# Fitting a helical minibinder to a DUF2147 domain

How can a small helical protein grip a surface that mixes aromatic rings, aliphatic side chains and charges? It must cover nonpolar groups without leaving polar ones stranded away from water. The strands and loops of our target, a DUF2147 domain-containing protein from *Fulvitalea axinellae*, pose this problem to a 66-residue minibinder. All structures and outcomes here are model predictions rather than experimental findings.

Target sequence: MRNFLSVFFVLFASVSFAGNPKSKGIAGQWDIKGQNYTAIYQMDAYRGKYYGRLIEYTQAGKTIKGGKEDYFISDVQKSKGGGFIGKFYTPDGKEHKFTLTWKSDTELEAKIDIGGKISVEQWTKRK

Starting binder: MSSSSMSDEEAEKLLRRVARFLIKKGLRTGELSGAIAFIFHFASILGVFTYQDVENIVKEVMKELA

Backbone model:
Amino acid sequence: MRNFLSVFFVLFASVSFAGNPKSKGIAGQWDIKGQNYTAIYQMDAYRGKYYGRLIEYTQAGKTIKGGKEDYFISDVQKSKGGGFIGKFYTPDGKEHKFTLTWKSDTELEAKIDIGGKISVEQWTKRK
Amino acid sequence: MSSSSMSDEEAEKLLRRVARFLIKKGLRTGELSGAIAFIFHFASILGVFTYQDVENIVKEVMKELA
């Protein structure tokens, strides 16, 4: 159930959270630590899937704000292993594999496969 | 990375293609700052570019599209 009453039911299903933290969603903002950069991603829930956009990017002490509605992570959904799979979308029309694996209740590891190159990010849920 | 990594040349071609698309869109829509942020972010994900490399690529692409 994805309507807003289902969101209320999902929040009430926090009883499930007491027994299974891996069932919680990933909507919200995340602090991202990459190889030599940091970022903030916004993950939005829509029609049973998650979509991610860049809020800001920082490298070498310089911060650049992300654009409005430029979603680069798409169709993220739960995988059989308890994490998530989805697509890293580039504007040239190509899609690349994207996975998230829980490291803790508030931490995910993202793996982005671009042409066989695996890039890794650590995601920490923002408060 | 030890296996299946794209070459630096392939990564640069991809970054330039993405940069042309985003800068052209940013110039048309008035959101060039967001386009540039994505280019830097994507280049960092690719992992083979310095900040200066990306600045140079962005400058070159903007000149091409002027």

Each design makes one substitution in the running best, initially the starting binder.

## 1. M6F

What happens when the binder's loop residue Met6 becomes phenylalanine?

The design scores about level with the running best, so Met6 stays. Methionine touches target Ile114, and the ring also reaches Gly115 and Lys117, but this wider contact brings no evident benefit.

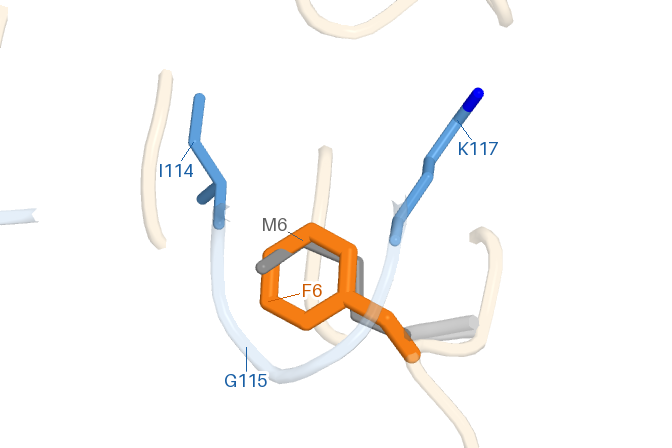
M6F beside target Ile114, Gly115 and Lys117, with the old side chain gray, the new one orange and target residues blue. In every panel, a dashed line is a polar contact in that particular model; the discussion ignores those that don't recur across predictions.

## 2. V48E

How does glutamate fare in place of the binder's loop residue Val48?

Predicted binding hardly changes, and valine remains. Val48 grazes target Lys117, while glutamate rests against it. Despite their opposite charges, no salt bridge appears.

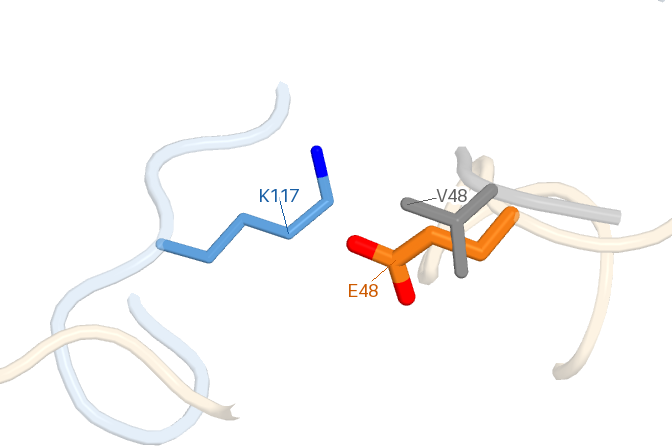
V48E beside target Lys117.

## 3. S44L

What follows from replacing Ser44, in binder helix 2, with leucine?

This design scores below the running best and is dropped. Serine lies against target Tyr37 and Tyr57, hydrogen-bonding to the latter. With leucine, the binder cannot be placed reliably, perhaps because of the added bulk and missing hydroxyl.

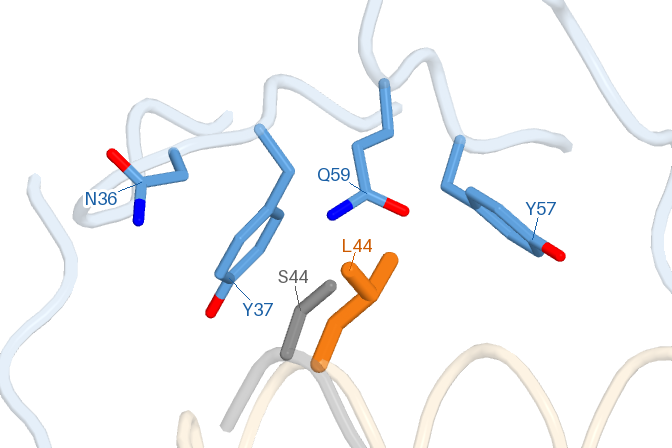
S44L with target Asn36, Tyr37, Tyr57 and Gln59.

## 4. I45L

Does it matter if Ile45, in binder helix 2, becomes its isomer leucine?

By the model, this design is more likely to bind, and it becomes the running best. Leucine keeps the contact with target Phe88 and the backbone hydrogen bond to Ser119, while its other packing shifts from Ile112 to Ile114 and Ser119. Binder Met6 also gains contact with target Gly115 and Lys117, including a backbone hydrogen bond to the lysine. Moving the side chain's branch outward may seat the helix better.

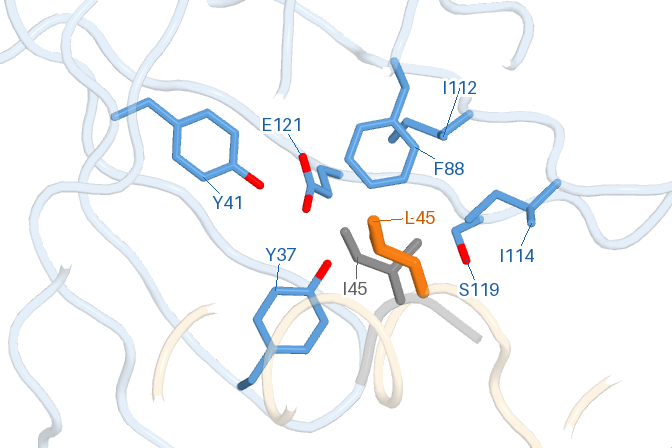
I45L among target Phe88, Ile112, Ile114 and Ser119.

## 5. F42R

What if arginine replaces Phe42 in binder helix 2?

The result scores far below the running best and is discarded. Phenylalanine covers target Phe88, Thr90 and Ile114, whereas arginine yields no dependable arrangement of the complex. Burying a charge against this largely nonpolar patch is probably costly.

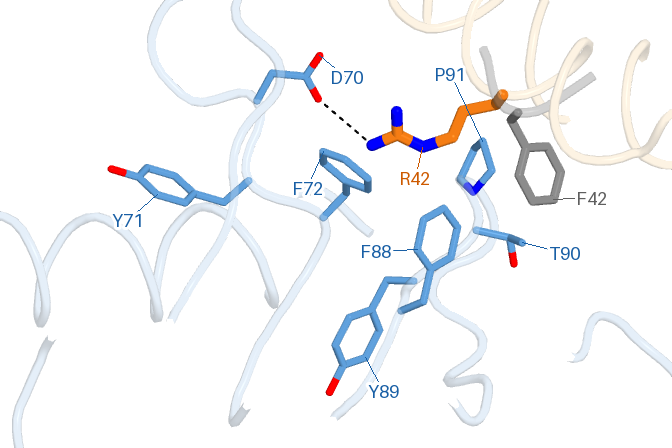
F42R near target Phe72, Phe88, Thr90 and Pro91.

## 6. G34S

How does the binder respond when Gly34 in helix 2 becomes serine?

It is far less likely to bind, by the model, so glycine stays. Both residues only skim target Lys65, Gly66, Gly67 and Asp70. The contacts leave the loss unexplained, though space beside this loop may be tight.

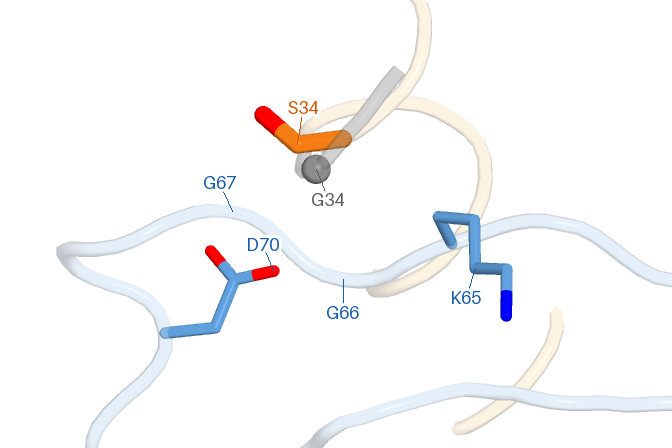
G34S alongside target Lys65, Gly66, Gly67 and Asp70.

## 7. A11G

What comes of exchanging Ala11, in binder helix 1, for glycine?

Glycine scores far below alanine and is not kept. Ala11 only brushes target Lys117, yet without it the model finds no convincing placement. Glycine's flexibility may destabilize the helix.

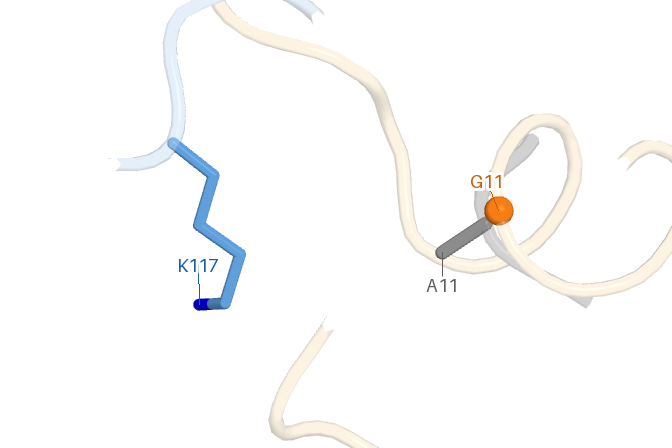
A11G near target Lys117.

## 8. E31D

What is the effect of shortening the binder's loop residue Glu31 to aspartate?

The design scores above the running best and replaces it. Glutamate grazes target Lys68, and aspartate grazes Gly67 as well. The gain may arise elsewhere: binder Lys25 forms a salt bridge with target Asp70, binder Phe40 a backbone hydrogen bond to target Tyr57, and binder Tyr51 a contact with target Ala60. Meanwhile, binder Ser44 loses its packing against target Tyr57.

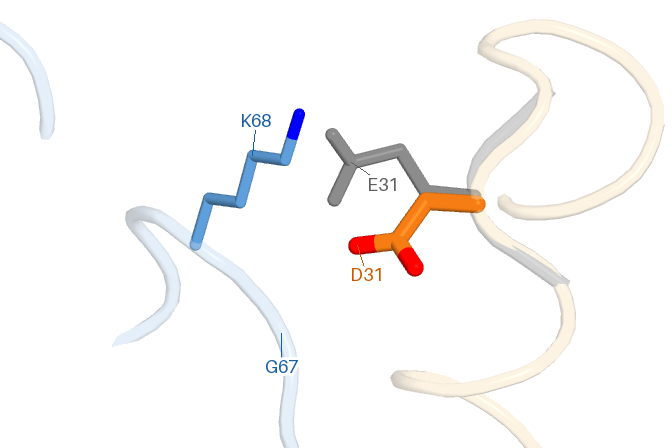
E31D beside target Gly67 and Lys68.

## 9. F40H

How does histidine compare with Phe40 in binder helix 2?

By the model, binding becomes far less likely, so phenylalanine remains. Both residues meet target Tyr57 and Ile64 and make the backbone hydrogen bond. Binder Tyr51 loses target Ala60, while binder Ser44 regains packing against target Tyr57. The smaller, more polar ring plausibly covers this surface less well.

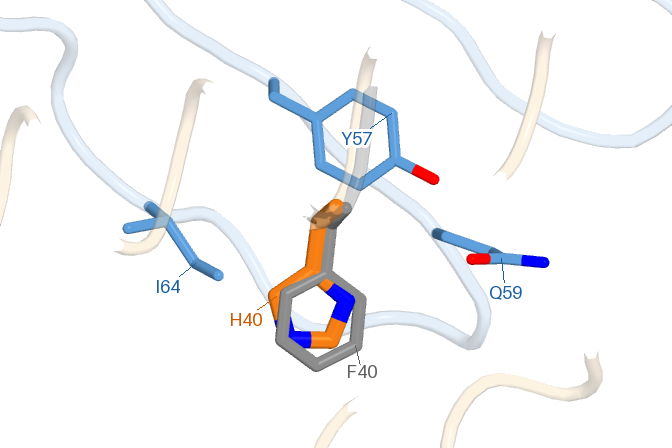
F40H with target Tyr57, Gln59 and Ile64.

## 10. Y51F

What happens when Tyr51, in binder helix 3, loses its hydroxyl to become phenylalanine?

The two designs score about alike, and tyrosine is retained. Either ring lies against target Gln59, Ala60 and Lys62, suggesting that the hydroxyl adds little.

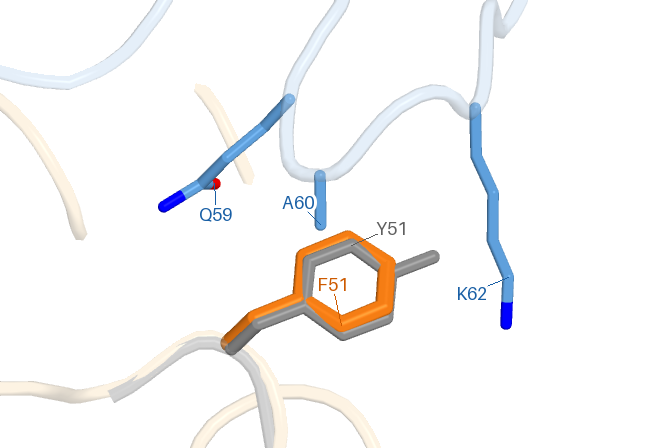
Y51F beside target Gln59, Ala60 and Lys62.

## 11. L45V

How does valine fare in place of Leu45 in binder helix 2?

It scores far below leucine, which stays. Valine retains target Phe88, Ile112 and the backbone hydrogen bond to Ser119, but stops packing against Ile114 and Ser119. Along the helix, binder Ser33 and Phe40 lose their hydrogen bonds and Ile36 leaves target Ile64, although binder Phe38 and Ser44 gain contacts. Valine is shorter and, like isoleucine, branches near the backbone, so leucine's shape seems to matter.

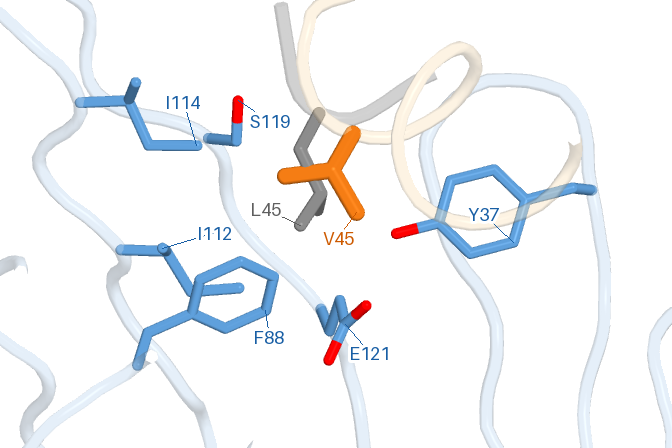
L45V among target Phe88, Ile112, Ile114 and Ser119.

## 12. S33L

What if Ser33, in binder helix 2, becomes leucine?

The model makes this design far less likely to bind, and it is set aside. Serine hydrogen-bonds to the backbone of target Lys65. Leucine cannot, and only brushes Ile64 and Lys65. Other losses include the hydrogen bond from binder His41 to target Glu121, suggesting that serine helps position the helix.

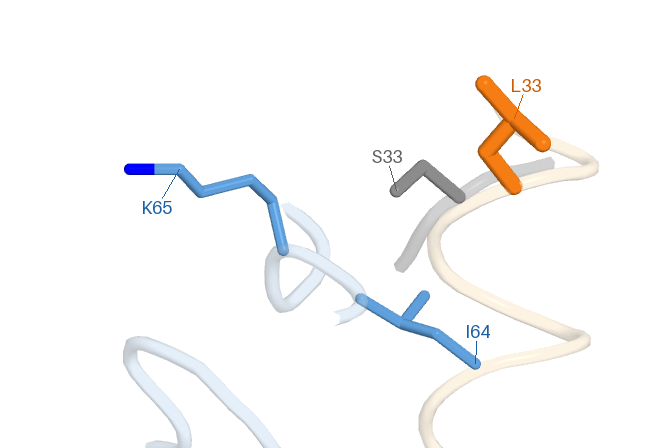
S33L near target Ile64 and Lys65.

## 13. S44L

How does leucine at Ser44 of binder helix 2 fare with I45L and E31D in place?

It now scores far below the running best, so serine stays. Ser44 touches target Tyr37 and hydrogen-bonds to Tyr57, while leucine again leaves the binder's placement uncertain. A small polar side chain appears preferable in both backgrounds.

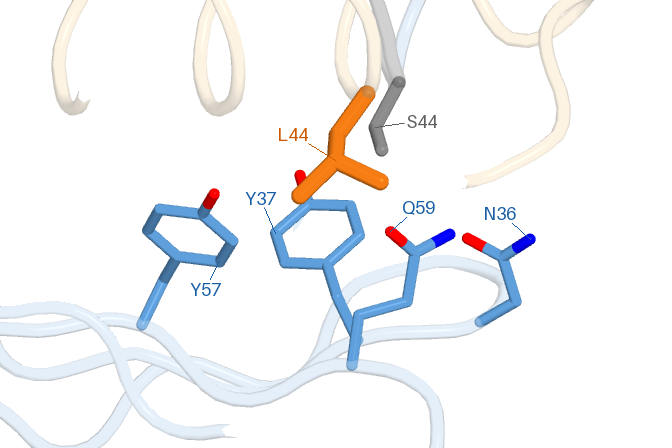
S44L amid target Asn36, Tyr37, Tyr57 and Gln59.

## 14. F42L

What follows when leucine replaces Phe42 in binder helix 2?

Leucine scores above phenylalanine and is carried forward. It keeps target Phe88 and Thr90 but gives up Ile114, so the contacts alone do not explain the gain. Taken with F42R, this suggests a nonpolar site where a smaller side chain fits more comfortably.

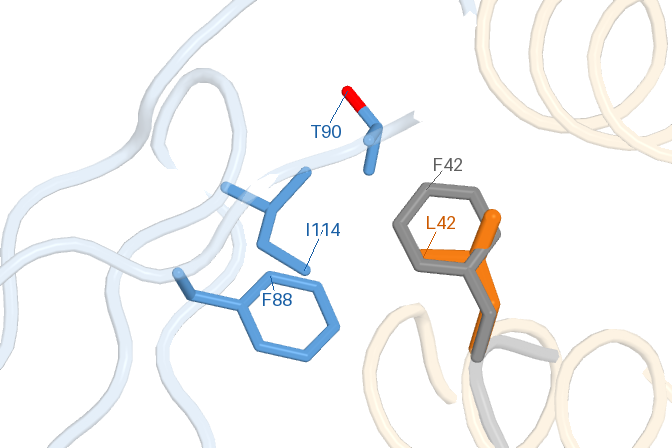
F42L with target Phe88, Thr90 and Ile114.

## 15. M6E

What does glutamate do in place of the binder's loop residue Met6?

The design is less likely to bind, by the model, and is dropped. Methionine lies against target Gly115 and Lys117, with backbone hydrogen bonds to both. Glutamate holds no lasting contact, and binder Asp8 loses its salt bridge to target Lys117. Since phenylalanine is tolerated in design 1, nonpolar bulk may hold this loop down.

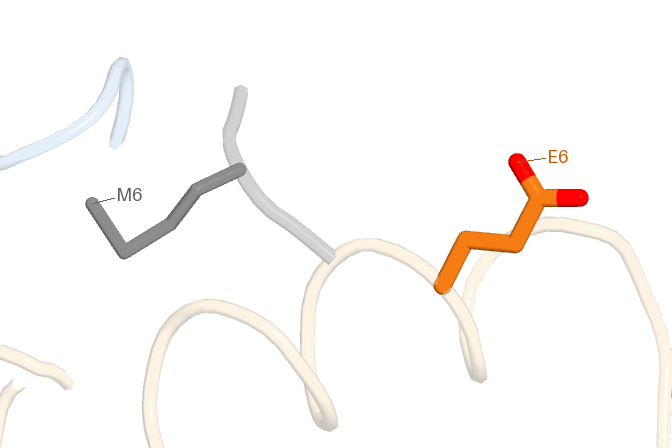
M6E with the old binder laid onto the new pose and no target residue near enough to draw.

## 16. S5K

What if the binder's loop residue Ser5 becomes lysine?

The design scores about the same as the running best, which stands. Both residues touch target Gly116. Binder Asp31 no longer sits close to the like-charged target Asp70, but no clear advantage follows.

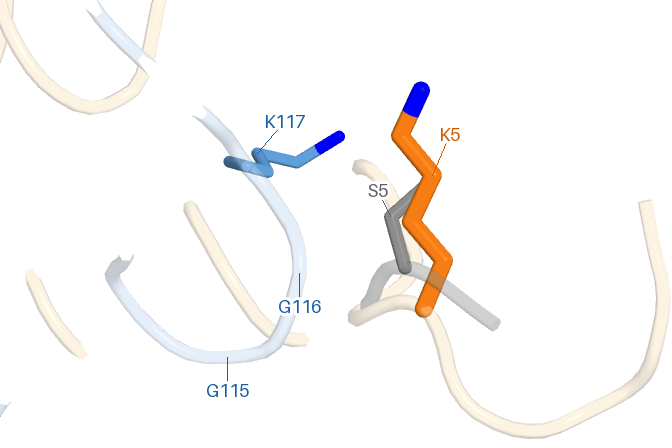
S5K beside target Gly115, Gly116 and Lys117.

## What this target wants

The overall best is design 14, which carries E31D, F42L and I45L and scores far above the start, with a confidently predicted interface.

Final binder: MSSSSMSDEEAEKLLRRVARFLIKKGLRTGDLSGAIAFIFHLASLLGVFTYQDVENIVKEVMKELA

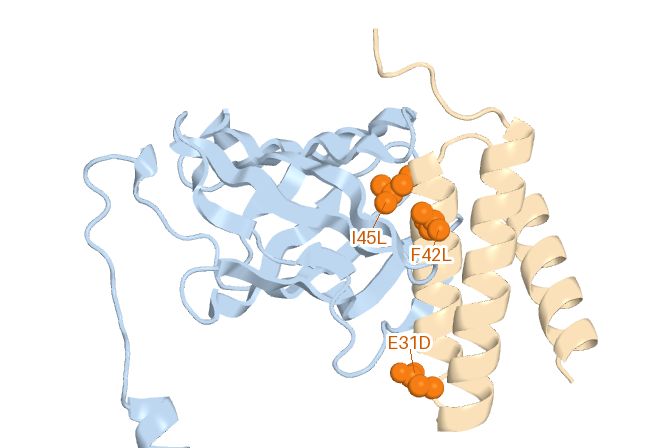
The final complex, with the target pale blue, the binder pale orange and side chains that differ from the start as orange spheres.

The predictions favor an interface carried by binder helix 2. They prefer leucines at 42 and 45 against target Phe88 and its neighbors, and phenylalanine at 40 over target Tyr57 and Ile64. Among these larger residues, they favor glycine at 34 and serines at 33 and 44, which hydrogen-bond to the target's Lys65 backbone and Tyr57, respectively. Binder Phe38 and His41 also meet the target's aromatic rings, though neither is varied here.

Around that core, the model favors nonpolar bulk at binder position 6, alanine at 11 and aspartate at 31, and accepts tyrosine or phenylalanine at 51. It argues against charge at 6 or 42, a polar ring at 40, branching near the backbone at 45, added bulk at 33, 34 or 44, and glycine at 11.